# Shaping a minibinder against a rosid terpene synthase

The target is a terpene synthase metal-binding domain-containing protein from rosids, and the sequence used here may be just one domain of it.

Target sequence: MGYDNLKEHGYHTIPFLKNAWADLCKAQLLEAKWFHSGYIPTFKEYIDNAWVSISGPVILSHACSLTLNSTTKDCLEHWKKHSNIIYCSSLIFRLADDLGTSVDELKRGDVPKSIQCYMRETDSSEEEAREYIRKLIDATWKKMNEEYLSLAHSTSSPTFILLLVSCIP

The site is a helical surface running from Tyr3 through Trp21 and Cys25 to Lys33, with His62 joining from further along the chain. The binder is a 78-residue minibinder with two helices and some strands, and it starts without a reliable placement on the target.

Starting binder: MSEAEELLEAGAYVFSRMMRRRGFRVKIEGYEDEDGNPVFEAEVYKPGSDEPVEIIVRASSAEDAIFEFFLELMRVMQ

This is the structural model for those sequences.
């Protein structure tokens, strides 16, 4: 019972933020292990980790804590309710950052990125991989907008949704 | 190497990148001490300074050490 019923009377967002930072570090550690072993993940394997490793969730967790004037319980409830938006915005951020990296920098880079993972998995050209990723970004935006409109018409706070969307490049 | 120590090393990597992107020069180490306690040690040079700020964080878990060290870095960046 390290954080019992009294957490509502003190610094109640610290456990929420600690988990986000630990998750970021774990995601970065996994990428380092892939690099060290020479392992190139599948596209899905990469993405399932890399939306966290780009720091999207940790940035949004801090925004949630500061804006909602909330407890850990309140932040977790909003986090669960908006989980699709959090994932979509972080994924868009990850994929857009990957597209901004030059081929020469990727050849000198240590950690596989979405372009490299897709090319290896599908035996496609760089141009084909970039086109697939641009389409995925577009599809993810559409999904996120649909979630935003659905939540805006519910009991969910519009301010929290707007904060999440505003963190997207 | 234990899972906790691996996480501390990953944290040192994450924080080093974060600080360097903001123009700081840093030396950051994350490890378990002789008693198994998580530790972060750092020398942080503010932009334009040759005099480091020294930071030491010792905690009861890797997760606590990571977050407490993040708070110390935020104080230095102010």
């Amino acid at each position: 019972m390290g954080y019992d019923n009294l957490k509502e009377h003190g610094y109640h967002t610290i456990p929420f933020l600690k988990n986000a930072w630990a998750d970021l570090c774990k995601a970065q550690l996994l990428e380092a292990k892939w690099f060290h072993s020479g392992y190139i993940p599948t596209f899905k394997e990469y993405i399932d980790n890399a939306w966290v490793s780009i720091s999207g969730p940790v940035i949004l967790s801090h925004a949630c804590s500061l804006t909602l004037n909330s407890t850990t319980k309140d932040c977790l409830e909003h986090w669960k309710k908006h989980s699709n938006i959090i994932y979509c915005s972080s994924l868009i951020f990850r994929l857009a950052d990957d597209l901004g990296t030059s081929v020469d920098e990727l050849k000198r880079g240590d950690v596989p990125k979405s372009i490299q993972c897709y090319m290896r998995e599908t035996d496609s050209s760089e141009e084909e991989a970039r086109e697939y990723i641009r389409k995925l970004i577009d599809a993810t935006w559409k999904k996120m907008n649909e979630e935003y409109l659905s939540l805006a018409h519910s009991t969910s706070s519009p301010t929290f949704i707007l904060l999440l969307v505003s963190c997207i490049p | 190497m234990s899972e906790a120590e691996e996480l501390l090393e990953a944290g040192a990597y994450v924080f080093s990148r974060m600080m360097r992107r903001r123009g700081f020069r840093v030396k950051i180490e994350g490890y378990e001490d002789e008693d198994g306690n998580p530790v972060f040690e750092a020398e942080v040079y503010k932009p334009g300074s040759d005099e480091p700020v020294e930071i030491i964080v010792r905690a009861s878990s890797a997760e606590d050490a990571i977050f407490e060290f993040f708070l110390e870095l935020m104080r230095v960046m102010q």

All structures and binding changes here come from a structure prediction model, and none is measured. Each mutant is built on and compared with the best design so far, which I call the reference.

## L7D and A10I

With L7D and A10I, the predicted affinity of the binder for the target falls. Both sit in the binder's first helix, where one trades a hydrophobic side chain for a charge and the other adds branched bulk. Neither design docks reliably, so contacts cannot tell us why, and we keep the starting sequence.

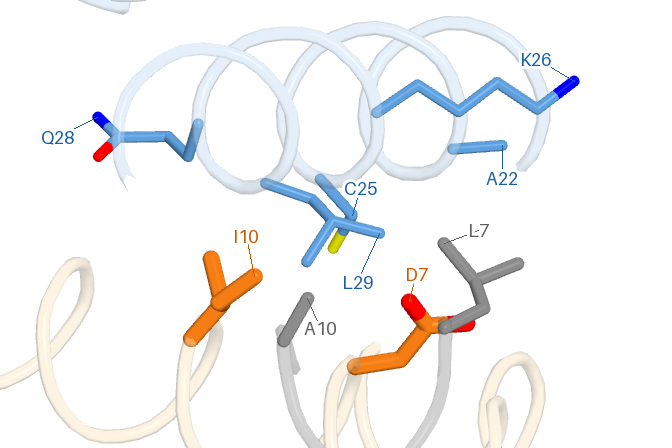
A10I and L7D near target Ala22, Cys25, Lys26, Gln28 and Leu29, with old side chains gray, new ones orange and target residues blue. These views use one predicted model apiece and draw its polar contacts as dashes; the text goes by what most predictions agree on, which may be fewer bonds.

## F67H

The computed binding change for F67H is a decrease. Histidine puts a smaller, more polar ring into the binder's second helix. Losing hydrophobic surface may be the cost, but the placement is uncertain with either residue. Phe67 stays.

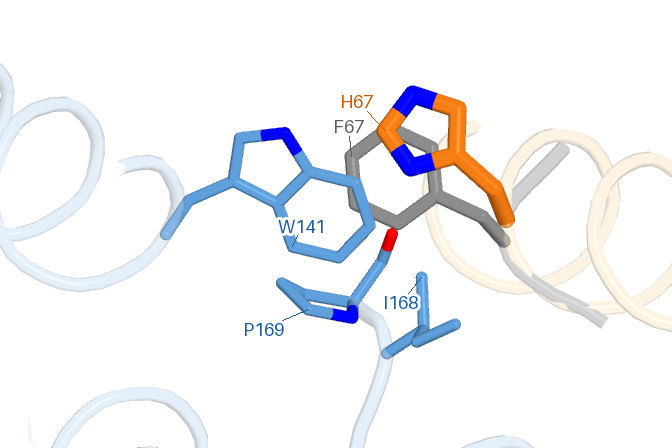
F67H with target Trp141, Ile168 and Pro169, the old binder laid onto the new pose.

## E54Y

E54Y improves predicted affinity over the reference and is carried forward. The binder now has a defined pose, yet its new Tyr54, on the third strand, makes no consistent contact with the target. Tyrosine suits strands better than glutamate does, so the benefit may come through the binder's own fold.

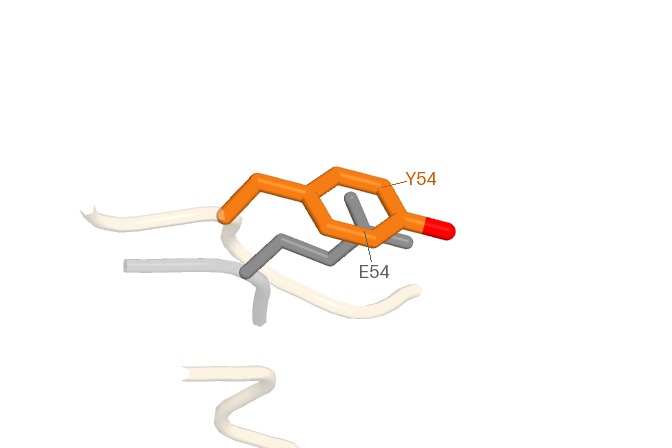
E54Y, with no target residue close enough to draw.

## G11D, Y13V, F15L and E63D

With G11D, Y13V, F15L and E63D, predicted affinity drops sharply. In the reference, binder Gly11 and Tyr13 graze target Cys25 and Gln28 respectively, while Phe15 rests on target Trp21 and Glu63, in the second helix, on Ala22. The mutant has no dependable pose and is set aside. Crowding at position 11, the lost aromatic rings or the shorter acid could each contribute, and we cannot separate them.

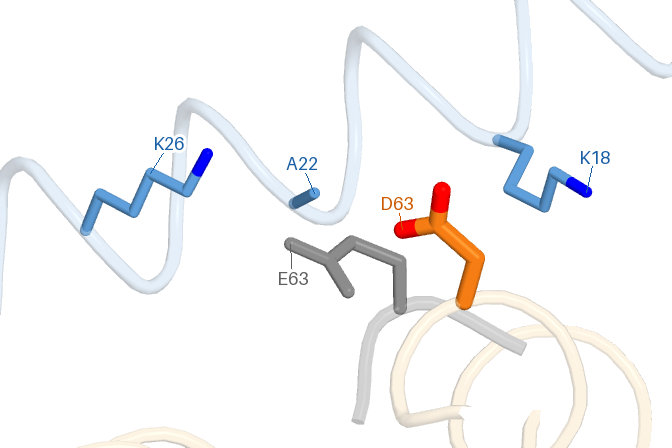
E63D with target Lys18, Ala22 and Lys26, the mutant laid onto the earlier design's pose.

## F69M

For F69M, the modelled change in binding is a decrease. Position 69, in the binder's second helix, holds no lasting target contact as either residue. Elsewhere, binder Met74 gains packing against target Tyr3, while binder Val14 loses it against Cys25. The more flexible methionine may let the helices settle differently. The reference is unchanged.

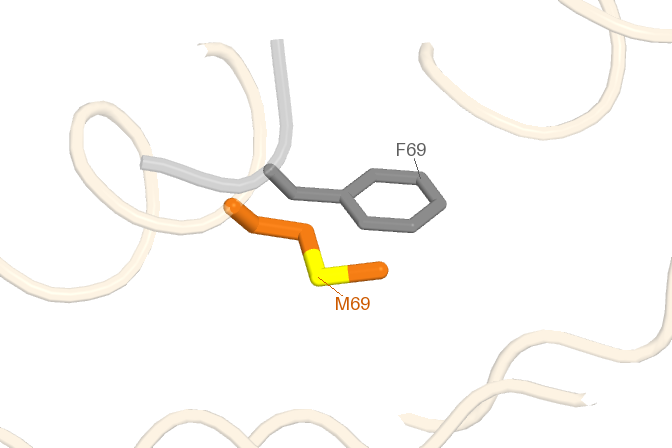
F69M, with no target residue in drawing range.

## A4D, L8A, E9Q and F69M

A4D, L8A, E9Q and F69M together lift predicted affinity above the reference, and all four are kept. None of these binder positions engages the target before or after, so the contacts offer no explanation. Aspartate near the start of the first helix could stabilize it, though that is conjecture. Since F69M was unfavorable alone, either its effect depends on the other mutations or they outweigh it.

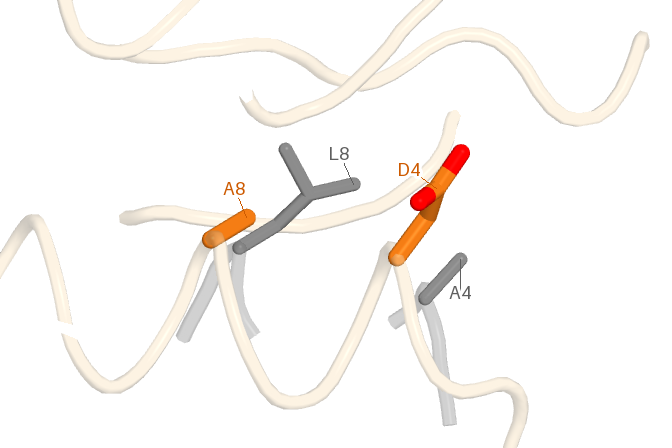
A4D and L8A, with no target residue near enough to show.

## E63S

With E63S, predicted affinity falls steeply. Binder Glu63 lies against target Lys18 and Ala22 in the reference, and with serine the model can no longer place the binder with confidence. This single mutation isolates the position. Glutamate probably supplies both the reach to pack here and a negative charge suited to the nearby target lysines. We keep it.

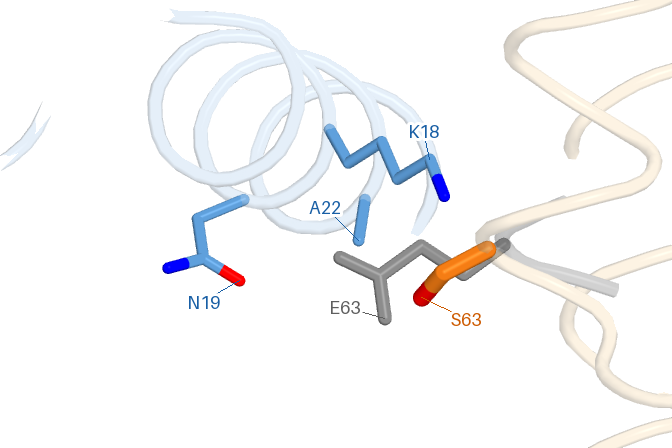
E63S beside target Lys18, Asn19 and Ala22.

## E6Q and A10R

The computed result of E6Q with A10R is a large decrease in binding. Binder Glu6 packs against target Leu29 and forms a salt bridge with Lys33; glutamine keeps the packing but loses the bridge. Binder Ala10 also rests on Leu29, and arginine extends that contact to Cys25 and Gln28. Meanwhile, binder Glu63 loses its hold on target Lys18.

Wider contact at position 10 does not rescue this mutant, and it is dropped. Both mutations make the binder more positive opposite a lysine-rich helix, which is a plausible shared cost.

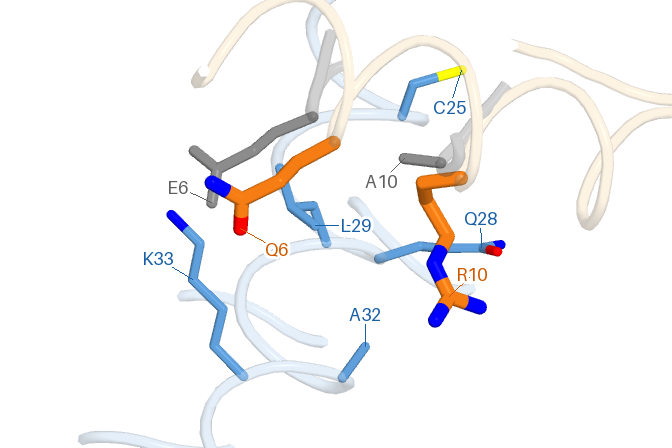
A10R and E6Q with target Cys25, Gln28, Leu29, Ala32 and Lys33.

## M1P and S61T

M1P and S61T leave predicted affinity improved, and this mutant becomes the reference. Both are binder loop positions, one at the N-terminus and one just ahead of the second helix, and neither makes a persistent target contact in either design. Binder Glu63 stops packing on target Lys18, so that particular contact looks dispensable. The contacts do not account for the gain.

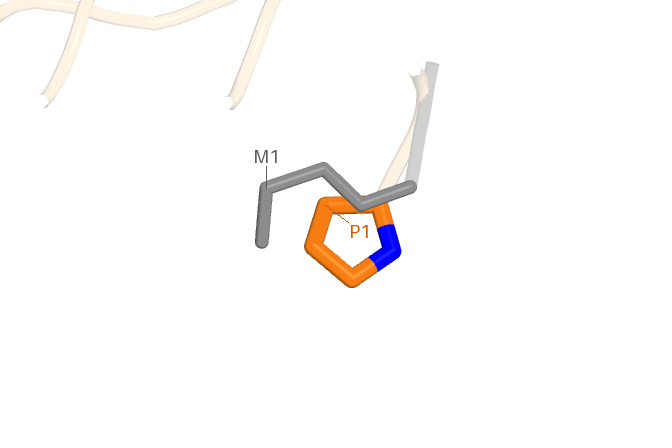
M1P, with no target residue close enough to appear.

## E6D, A10L, M18H and L71F

With E6D, A10L, M18H and L71F, expected affinity falls a long way. In the reference, binder Glu6 and Ala10 meet target Leu29, with Glu6 also bridging to Lys33. Binder Met18 brushes target Trp21, and Leu71 packs against target Leu6. The mutant loses its reliable pose and is discarded. A shorter acid may struggle to reach the lysine, and larger side chains at 10 and 71 may crowd the interface, but no one mutation can be blamed.

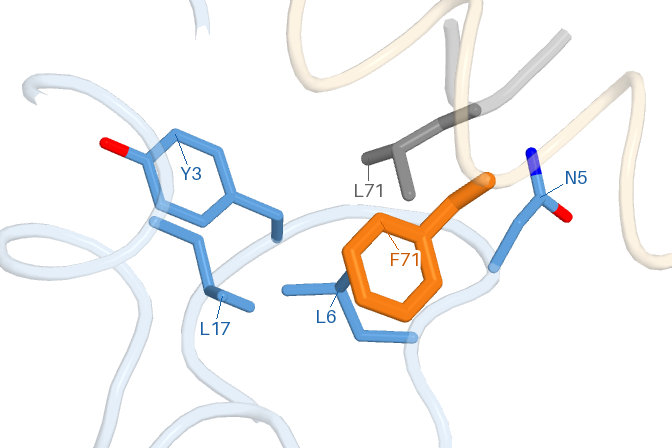
L71F with target Tyr3, Asn5, Leu6 and Leu17.

## L7V and F15V

The modelled binding change for L7V with F15V is a large decrease. Binder Leu7 lies across target Cys25 and Lys26, and binder Phe15 against Trp21; with the valines, the placement becomes uncertain. Valine is hydrophobic too, but it is shorter and less comfortable in a helix, so it probably fills these spaces poorly. Both original residues stay.

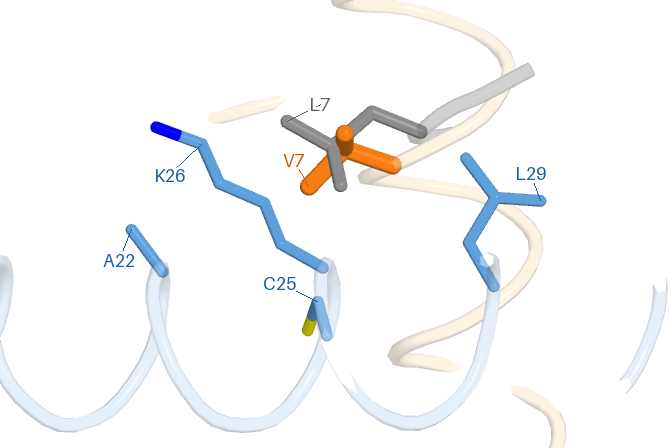
L7V with target Ala22, Cys25, Lys26 and Leu29.

## L7P, R17E, M18L and E63Q

L7P, R17E, M18L and E63Q leave predicted affinity far below the reference. Beforehand, binder Leu7 covers target Cys25 and Lys26, while Arg17 and Met18 lightly touch target Gln28 and Trp21 respectively. Binder Glu63 by now pairs with target Lys26 as well as packing on Ala22. Afterwards there is no trustworthy pose, and the mutant is dropped. Proline is likely to disrupt the first helix and glutamine cannot form the salt bridge, though either loss could mask what happens at 17 and 18.

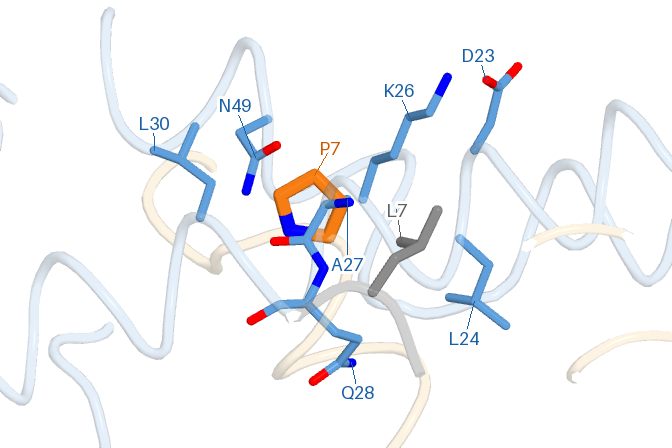
L7P near target Asp23, Leu24, Lys26, Ala27 and Gln28, the mutant laid onto the earlier design's pose.

## E6D and F15Q

With E6D and F15Q, predicted affinity drops heavily. These mutations shorten the binder acid that reaches target Leu29 and Lys33, and replace the ring against target Trp21 with a polar amide. The binder no longer docks convincingly, so the reference stands. Leucine, valine and glutamine at position 15 have now all appeared in much weaker predictions, which suggests a need for the aromatic ring, although each came with other mutations.

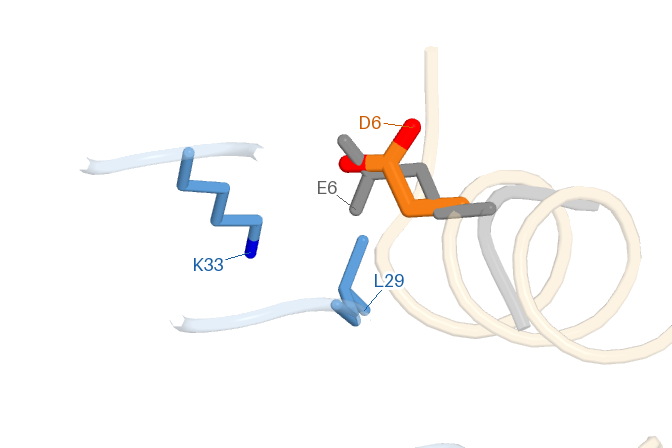
E6D with target Leu29 and Lys33.

## F70I and R75N

For F70I with R75N, the computed change is a large loss of binding. In the second helix, binder Phe70 spans target Trp21 and His62, whereas isoleucine reaches only Trp21. Position 75 packs on target Tyr3 as either arginine or asparagine.

The effects spread further. Binder Ala10 picks up target Cys25, but Phe15 leaves Trp21, and Glu63 loses both Ala22 and its Lys26 salt bridge. I read this as the binder shifting on the site, perhaps for want of the broad ring at 70, though R75N may share the responsibility. Neither is kept.

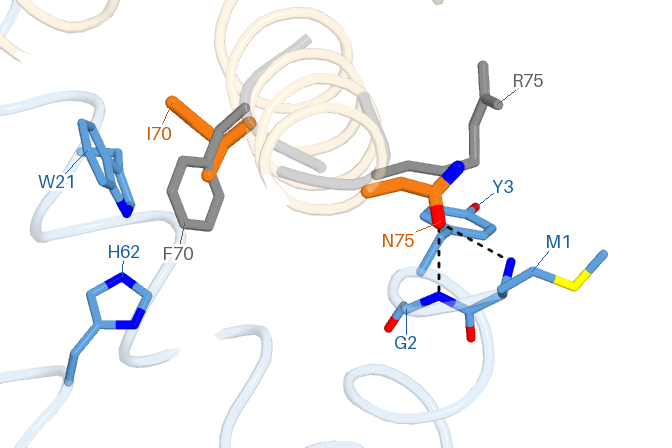
F70I and R75N with target Met1, Gly2, Tyr3, Trp21 and His62.

## E63D and L73F

E63D and L73F leave predicted affinity greatly diminished and are not retained. Where binder Glu63 packs on target Ala22 and bridges to Lys26, aspartate only skims Lys18 and Ala22. Binder position 73, in the same helix, has no regular target contact either way, although a larger residue could disturb the fold. Aspartate keeps the charge but is one methylene shorter, so taken with serine and glutamine, it suggests that position 63 needs both length and charge.

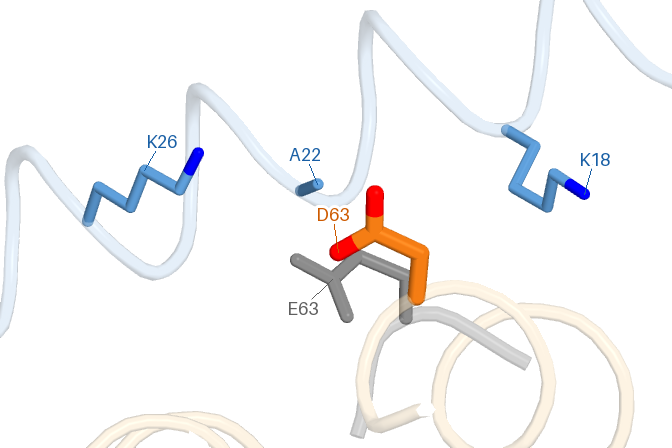
E63D with target Lys18, Ala22 and Lys26.

## Y13N

With Y13N, predicted affinity rises, and the mutant becomes the reference. Binder Tyr13 only grazes target Gln28, and asparagine gives up that contact. Binder Arg17, one helical turn along, gains a hydrogen bond to Gln28. Removing the bulky ring may give the arginine room to reach its partner.

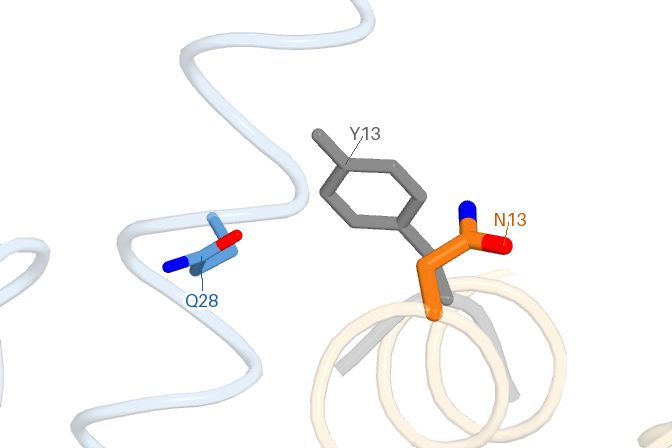
Y13N with target Gln28.

## What this target wants from a binder

The Y13N mutant is the best design overall, with a confidently modelled interface and predicted binding far better than at the start. It carries M1P, A4D, L8A, E9Q, Y13N, E54Y, S61T and F69M.

Final binder: PSEDEELAQAGANVFSRMMRRRGFRVKIEGYEDEDGNPVFEAEVYKPGSDEPVYIIVRASTAEDAIFEMFLELMRVMQ

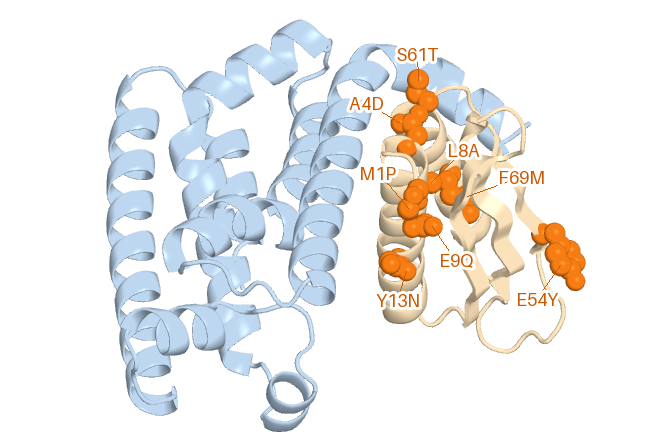
The whole final complex, with the target pale blue, the binder pale orange and side chains that differ from the start as orange spheres.

The predictions favor a hydrophobic center carried by both binder helices, with aromatic rings around target Trp21. Binder Phe15, Phe67 and Phe70 all meet it, with Phe67 also covering target Ile14, Leu17 and Lys18, and Phe70 reaching His62. Binder Leu7 packs on target Cys25 and Lys26, and a small Ala10 fits against Leu29. Binder Val14 lies on target Leu24 and Gln28, Ile66 on Cys25, and Leu71 and Arg75 on Tyr3.

Around that center, the predictions favor acids facing the target's lysines: binder Glu6 to Lys33, Glu63 to Lys26 and Asp64 to Lys18. They also favor Arg17 hydrogen bonding to target Gln28, with a smaller residue than tyrosine at binder position 13.

They argue against shortening or neutralizing the glutamates at 6 and 63, replacing the interface phenylalanines, enlarging Ala10, or putting aspartate, valine or proline at 7. Among these, only Glu63 and Phe67 are tested singly, the latter before a reliable pose exists, and Val14, Asp64 and Ile66 are never varied. None of the retained mutations makes a steady target contact itself, so the predictions favor preserving the contact residues while adjusting the scaffold around them.